# Minibinder design against a Ktedonobacteraceae KS3 domain-containing protein

The target was a ketosynthase family 3 (KS3) domain-containing protein from Ktedonobacteraceae.

Target sequence: MTALPADGAPLQQLLRQALDDCQLQFSDLGYINSHGSSTPPNEVAETAAYKALFGEYAYHIPISATKSMIGHTQGAASAIEAVVTALVIDQQLLPPTLNQEHPDPLCDLDYVPNVARFGTVNVALSHSSGFGGVNSALVFARPAWIDEHYGR

Starting binder: RVVMDIYLPEVPIYGHLVANAKTPEESFRFGREIAEALAYKFGQVLARIVHEDDNGVELAEKLLDLTKEELNQ

Predicted starting complex, target first:
Amino acid sequence: MTALPADGAPLQQLLRQALDDCQLQFSDLGYINSHGSSTPPNEVAETAAYKALFGEYAYHIPISATKSMIGHTQGAASAIEAVVTALVIDQQLLPPTLNQEHPDPLCDLDYVPNVARFGTVNVALSHSSGFGGVNSALVFARPAWIDEHYGR
Amino acid sequence: RVVMDIYLPEVPIYGHLVANAKTPEESFRFGREIAEALAYKFGQVLARIVHEDDNGVELAEKLLDLTKEELNQ
């Protein structure tokens, strides 16, 4: 079997687990840094996973595949994506997904096409399939926002 | 499955990592690599974005400039 089935079920489980661990609701998520390998089956499967997990809210979450800007680097891609995702929160800038002049109709979410966009993000998620078979999800948040939004 | 809580040293941002590799040892190694990148590389990348004239600074300026252009249209 390929690493990610067409419905993205393993990705759905991983993302649900990561958000549940943080006691966050799906509606708290303001940005996704996706693995994005520029291969159509992977992008379609990721889109299907986001739709299945977030429902209609999926259309309100900006998504970018920063490998389109950084290039592929074996062994370190997940670490670079983690740093970029933290920068999104700190800098309030959403990196673009490049080469979206002819987007796949099955990938109809907000992939921040071609041009970076300003956006206030308080909770962000990075996910990847790392070299060596590691699947990971990383949730970033501002602790002050969590305290204000959920009390305490 | 390995779970780690990571606090970035330069900014008030908390990170929660879930990693699933074939063994717990591989999951721990991956988590440590992520934590080390956030501890040591985040500050270097931020410095490159703000203070150094290279690809990191160009990336940040390009993203910021493009966003400002959109807001002004």
């Amino acid at each position: 079997m390929t690493a990610l089935p067409a419905d993205g079920a393993p990705l759905q489980q991983l993302l649900r687990q990561a958000l549940d661990d943080c006691q966050l609701q799906f509606s708290d998520l303001g940005y996704i840094n996706s693995h994005g390998s520029s291969t159509p089956p992977n992008e379609v499967a990721e889109t299907a996973a986001y739709k299945a997990l977030f429902g209609e809210y999926a259309y309100h979450i900006p998504i970018s595949a920063t490998k389109s800007m950084i290039g592929h680097t074996q062994g370190a891609a997940s670490a670079i994506e983690a740093v970029v995702t933290a920068l999104v929160i700190d800098q309030q800038l959403l990196p673009p997904t490049l080469n979206q002049e002819h987007p796949d109709p099955l990938c109809d979410l907000d992939y921040v096409p071609n041009v970076a966009r300003f956006g206030t993000v308080n909770v962000a998620l990075s996910h990847s399939s790392g070299f060596g078979g590691v699947n990971s999800a990383l949730v970033f948040a501002r602790p002050a926002w969590i305290d204000e939004h959920y009390g305490r | 499955r390995v779970v780690m809580d990571i606090y970035l040293p330069e900014v008030p941002i908390y990170g929660h990592l879930v990693a699933n590799a074939k063994t717990p040892e591989e999951s721990f190694r991956f988590g440590r690599e992520i934590a080390e990148a956030l501890a040591y590389k985040f500050g270097q990348v931020l410095a490159r974005i703000v203070h150094e004239d290279d690809n990191g600074v160009e990336l940040a300026e390009k993203l910021l400039d493009l966003t400002k252009e959109e807001l002004n249209q």

None of these binders was made or tested, and all structures and binding effects are predictions.

## Trial 1: A19K

With A19K, predicted affinity fell sharply. A19, in the binder's second strand, had only grazed target N135 and S136, and the lysine variant could not be placed reliably on the target. Its neighbors V18 and N20 had formed backbone hydrogen bonds to a target strand, so a long, charged side chain between them may have crowded that pairing.

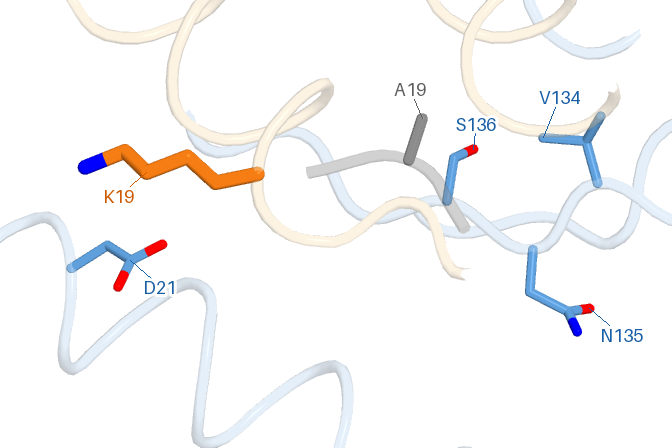
A19K overlaid on the earlier pose near target V134, N135 and S136, with the old side chain in gray, the new one in orange and target residues in blue. In every panel, a dashed line is a polar contact in that particular model; the discussion ignores those that don't recur across predictions.

## Trial 2: T67Y

T67Y came out far behind the starting design in the prediction. T67, in the binder's fourth strand, had no consistent contact with the target, and tyrosine merely brushed target I80. Binder I13 also traded target D90 for A86. These small differences did not explain so large a loss, though the ring may have been too bulky for its surroundings.

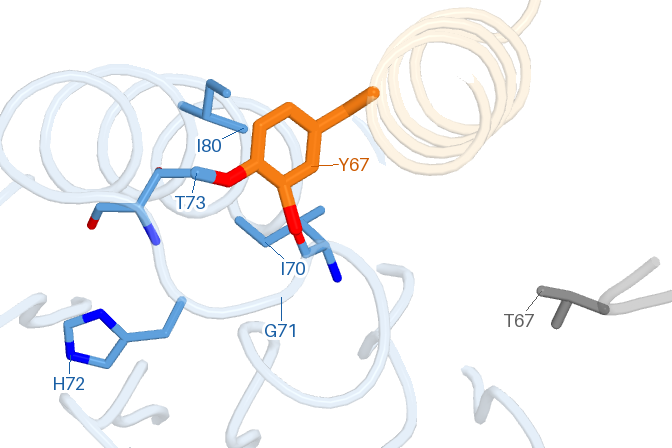
T67Y near target H72, T73 and I80, with the old binder overlaid on the new pose.

## Trial 3: L38V

L38V was predicted to destabilize the complex substantially. From the binder's first helix, L38 had rested against a hydrophobic patch formed by target A82, V83 and F140. Valine kept A82 and F140 but no longer reached V83, and binder I34 lost target A79. The shorter, beta-branched side chain probably fitted the patch less well than leucine.

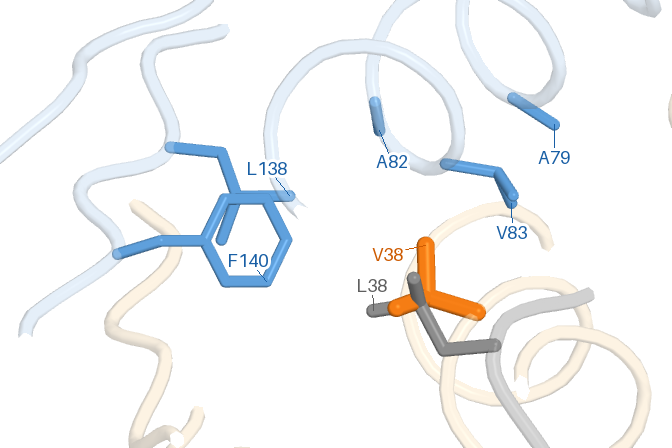
L38V with target A82, V83 and F140.

## Trial 4: A21I

Predicted affinity was much lower with A21I. Binder A21, in the loop after the second strand, had set its methyl group against target V134. With isoleucine, no dependable binding arrangement emerged. Although a larger hydrophobic group can bury more surface, this loop may have needed a closer match to alanine's size.

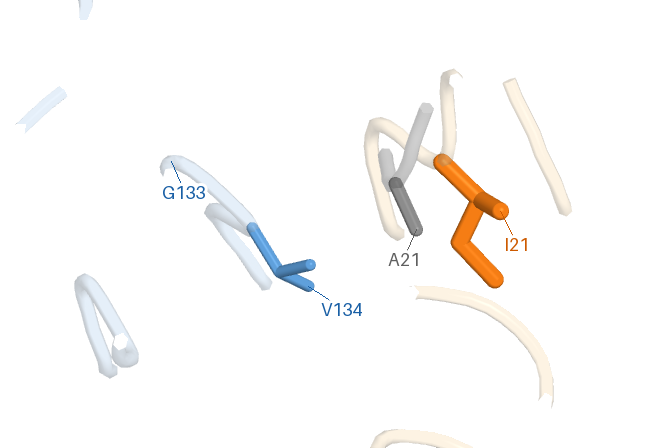
A21I beside target G133 and V134.

## Trial 5: L17K

L17K was expected to hurt binding badly. L17, in the binder's second strand, had made a leucine-to-leucine contact with target L138, whereas the lysine variant's position on the target was uncertain. Putting a charge against this nonpolar surface probably cost both the hydrophobic fit and the lysine's favorable contact with water.

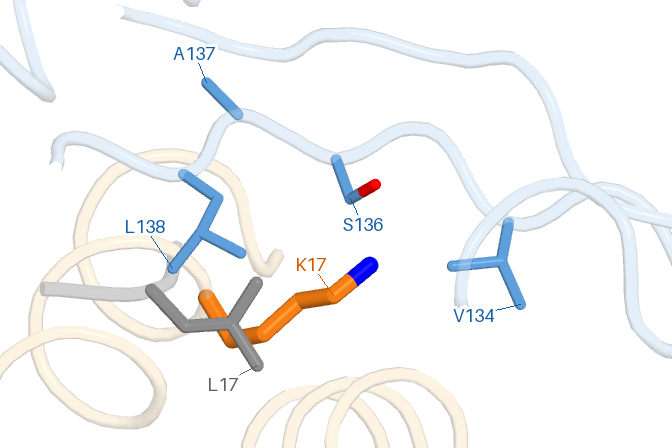
L17K overlaid on the earlier pose near target S136, A137 and L138.

## Trial 6: L38K

Predicted affinity dropped steeply with L38K. The binder's helix gave up the leucine that had covered target A82, V83 and F140, and no convincing complex was found. None of those target side chains could offset a positive charge, which suggested that the site needed a nonpolar residue as well as a good fit.

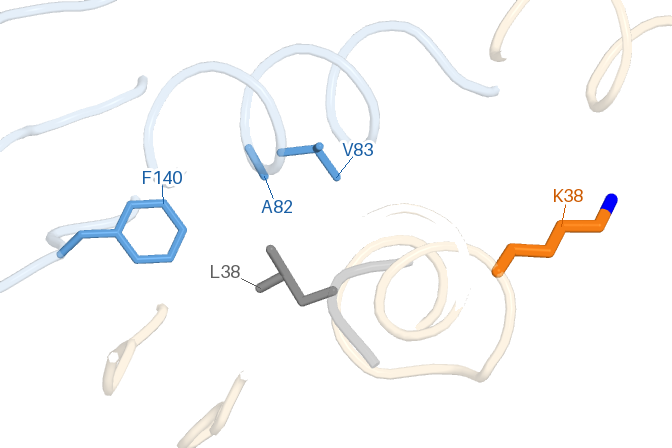
L38K overlaid on the earlier pose with target A82, V83 and F140.

## Trial 7: E26Y

E26Y came out behind the starting design in the prediction. Early in the binder's first helix, E26 had skimmed target G132, and tyrosine made similarly faint contact with target V134. Elsewhere, binder V11 reached target D90 while binder I13 moved from D90 to A86. The ring found little to bury itself against, but the contacts gave no clear cause for the decline.

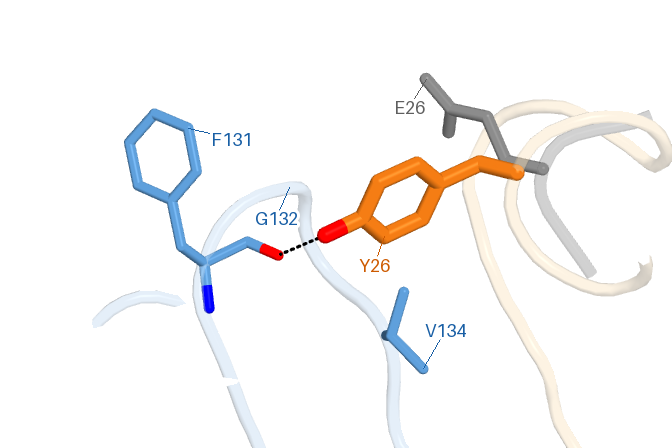
E26Y near target F131, G132 and V134.

## Trial 8: T67W

The prediction put T67W far behind the starting design. Threonine in the binder's fourth strand had made no lasting target contact, yet tryptophan left the binding mode unresolved. Together with T67Y, this suggested that large aromatic groups did not suit the position, perhaps because they disturbed the binder's own fold.

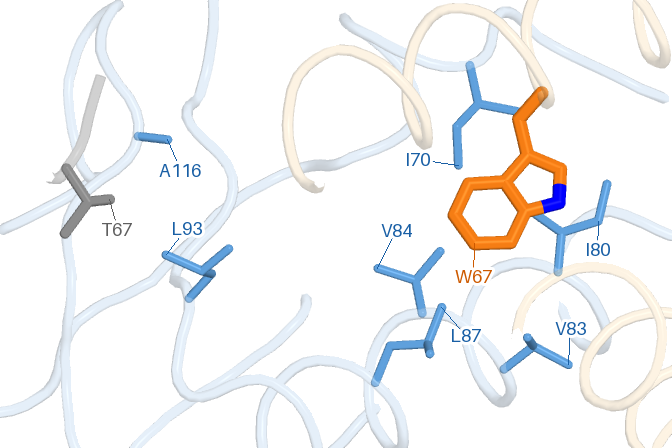
T67W overlaid on the earlier pose near target I80, V83, V84 and L87.

## Trial 9: L66E

L66E lowered predicted affinity. Neither leucine nor glutamate at this site in the binder's fourth strand made regular contact with the target. The binder nevertheless shifted, and its V11 met target D90. Any effect of the added negative charge was probably indirect, and the contacts did not account for it.

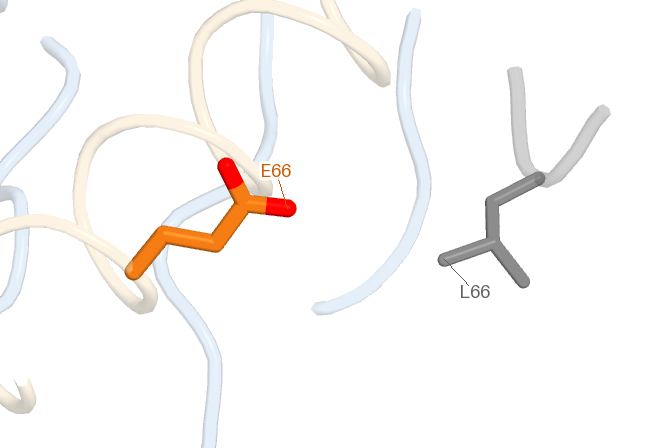
L66E with the old binder overlaid on the new pose and no target residue close enough to draw.

## Trial 10: L38F

L38F was predicted to destabilize the complex severely. Phenylalanine in the binder's first helix kept target A82 but exchanged V83 and F140 for L138, and the binder moved. Binder Y7, I13 and A19 picked up target P143, A86 and S136, respectively, while binder I13, Y14 and F30 lost target D90, P143 and S78. With valine and lysine also disfavored, the patch appeared to need leucine's shape as well as its hydrophobicity.

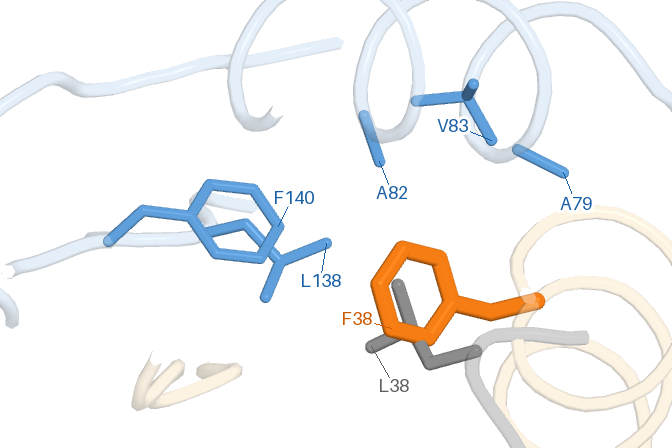
L38F near target A82, V83, L138 and F140, with the old binder overlaid on the new pose.

## Trial 11: G15F

G15F brought a large fall in predicted affinity. G15, in the binder's second strand, had lain in light contact with target L138, V139 and F140. The phenylalanine variant could not be docked with any certainty. Glycine's lack of a side chain probably let the binder and target strands approach closely, leaving no room for a ring.

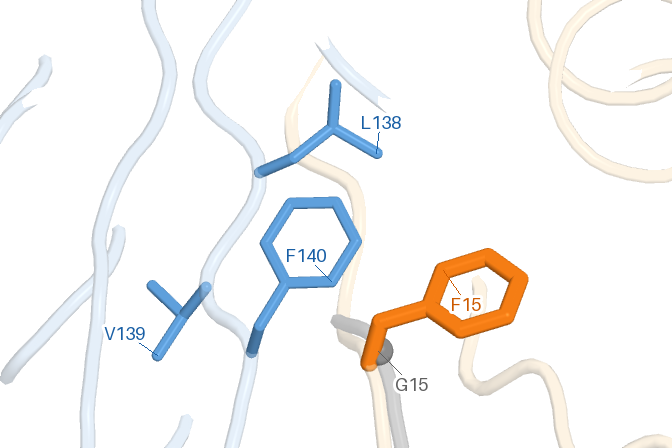
G15F with target L138, V139 and F140.

## Trial 12: P12W

With P12W, predicted affinity was far lower. P12, in the loop leading into the binder's second strand, had only glanced off target A141, R142 and P143, and tryptophan yielded no trustworthy model of the complex. Proline restricts the backbone, so the change may have loosened the entry to the strand while adding awkward bulk.

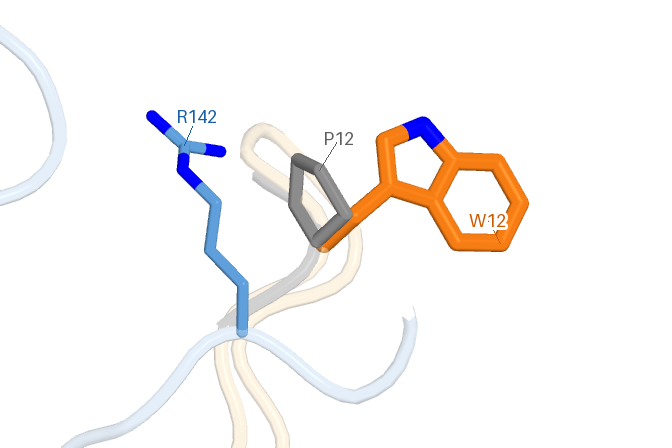
P12W beside target R142.

## Trial 13: L66N

L66N came out ahead of the starting design in the prediction and was carried forward as the best design so far. Like leucine, asparagine in the binder's fourth strand had no persistent target contact. Elsewhere, binder V11 gained target D90, binder P12 gained target P143, and binder I13 moved from D90 to A86.

The V11 and I13 differences had also appeared in disfavored variants, so they did not explain the gain. Given the result with glutamate, a small, neutral polar group may have suited the binder's local structure better than either leucine or a negative charge.

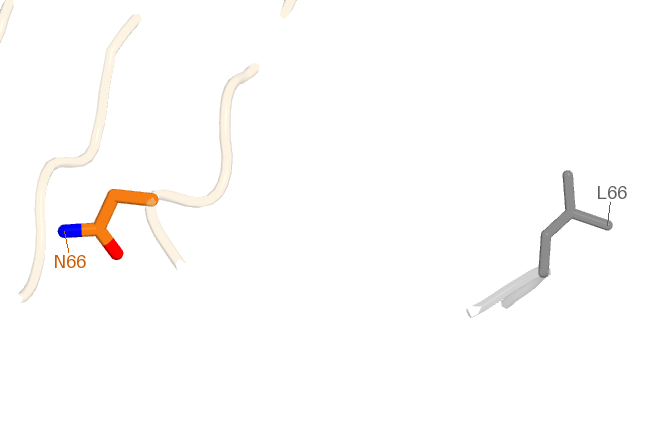
L66N with the old binder overlaid on the new pose and no target residue within drawing range.

## Trial 14: H16F

Added to the L66N design, H16F was expected to hurt binding greatly. In the binder's second strand, H16 had hydrogen-bonded to target D21, nestled against D21 and target C22, and paired its backbone with target V139. Phenylalanine left the binder without a well-defined placement. Its ring lacks histidine's hydrogen-bonding nitrogens, so it probably deprived the target's aspartate of a polar partner.

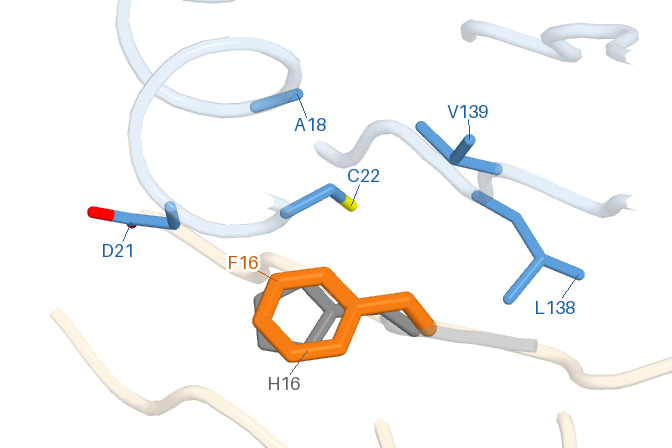
H16F with target D21, C22 and V139.

## Trial 15: A21I

A21I, this time alongside L66N, again made predicted affinity fall sharply. The binder's loop alanine had leaned on target V134, and isoleucine once more gave no reliable complex. The repeat on a different background supported the inference that the bulkier side chain did not fit there.

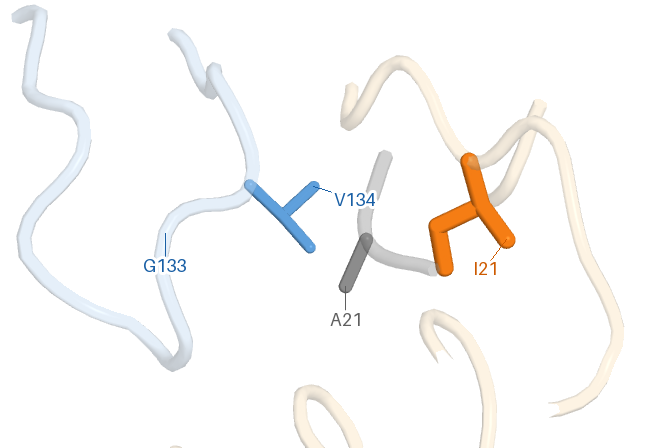
A21I next to target G133 and V134.

## Trial 16: A19G

Predicted affinity rose with A19G, making L66N+A19G the best design so far. Like alanine, glycine in the binder's second strand only lightly met target N135 and S136, but its neighbors engaged further. Binder L17 reached target S136, binder V18 reached target Q17, and binder N20 added a hydrogen bond to the backbone of target N135.

In exchange, binder Y14, A21 and I34 lost close contact with target P143, V134 and A82, respectively. Removing the methyl group may have let the strands settle together, consistent with the crowding inferred for lysine.

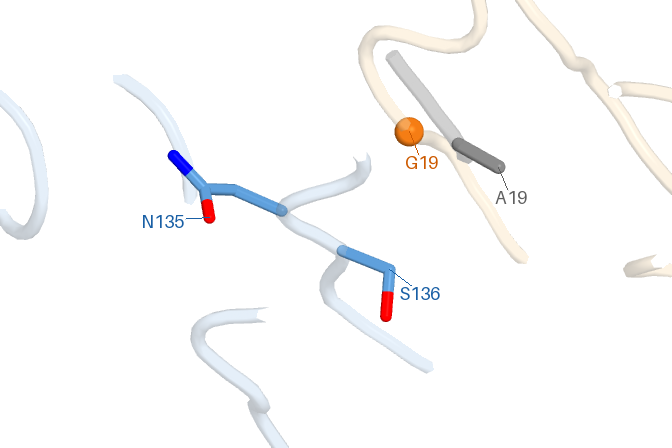
A19G with target N135 and S136.

## Trial 17: G15V

G15V came out far behind L66N+A19G in the prediction. Glycine in the binder's second strand had just grazed target V139 and F140, whereas valine pressed against target L138 and F140. Binder R1 gained a salt bridge to target D21, and binder I34 regained target A82.

However, binder L38 lost target F140, and binder V18 and E26 lost target Q17 and V134. As with phenylalanine, the added bulk probably intruded on a tight fit, and the new contacts did not compensate.

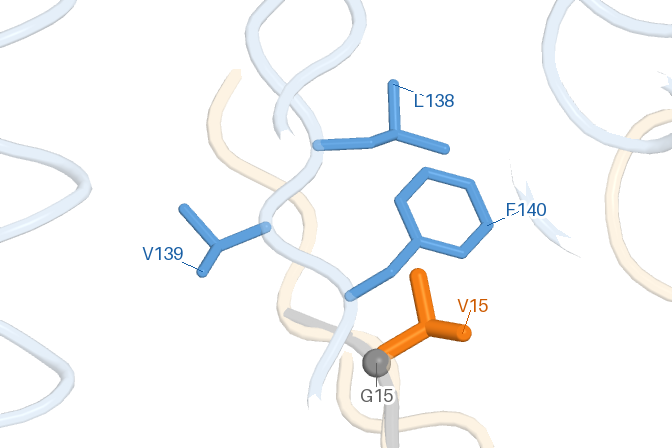
G15V with target L138, V139 and F140.

## Trial 18: A21G

A21G was predicted to destabilize the complex markedly relative to L66N+A19G. The binder's loop alanine had retained a faint contact with target V134, which glycine did not sustain. The binder shifted and its R1 formed a salt bridge with target D21, but binder L17 lost target S136, and binder N20 lost its close fit and added hydrogen bond with target N135. Glycine may have made the loop too flexible, so alanine seemed to balance restraint against the bulk of isoleucine.

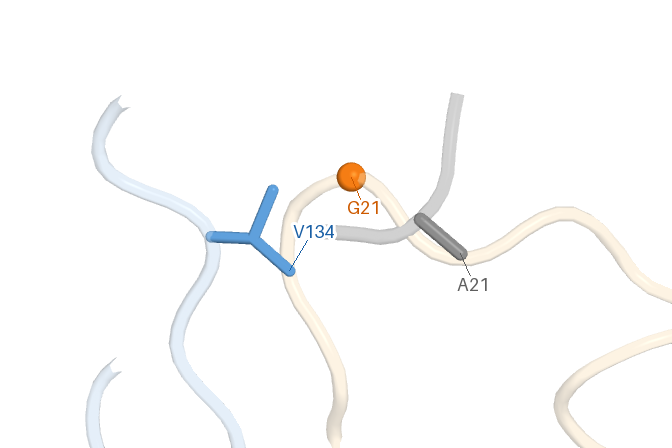
A21G beside target V134.

## Final design

The best design overall was L66N+A19G. Its predicted affinity was far higher than that of the starting binder, and its interface was modelled with confidence.

Final binder: RVVMDIYLPEVPIYGHLVGNAKTPEESFRFGREIAEALAYKFGQVLARIVHEDDNGVELAEKLLDNTKEELNQ

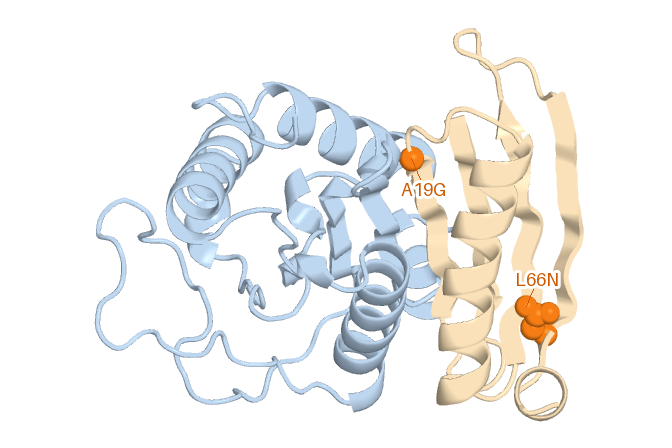
The final complex, with the target in pale blue, the binder in pale orange and the changed side chains of L66N+A19G as orange spheres.

## What the predictions favored

The predictions favored a binder strand paired with the target's, with backbone hydrogen bonds from binder Y14, H16, V18 and N20 to target A141, V139, A137 and N135. Along it, glycine was preferred at binder positions 15 and 19, histidine at 16 for target D21, and leucine at 17 for target L138. The flanking loops did best with proline at 12 and alanine at 21.

The target's largely nonpolar surface was covered by hydrophobic side chains. In the final model, binder I13 met target A86, I89 and F140, while the binder's helix set F30 against target S78, V134 and S136, I34 against A79, L38 against V83 and F140, and F42 against A86, L87 and D90. Of these binder positions only 38 was varied, and leucine was strongly preferred. Away from direct contact, asparagine was favored over leucine or glutamate at binder position 66.

The changes to avoid in the binder, by these predictions, were added bulk at 12, 15, 19 or 21, glycine at 21, lysine at 17 or 38, a smaller or aromatic residue at 38, loss of the polar ring at 16, and large aromatics at 26 or 67.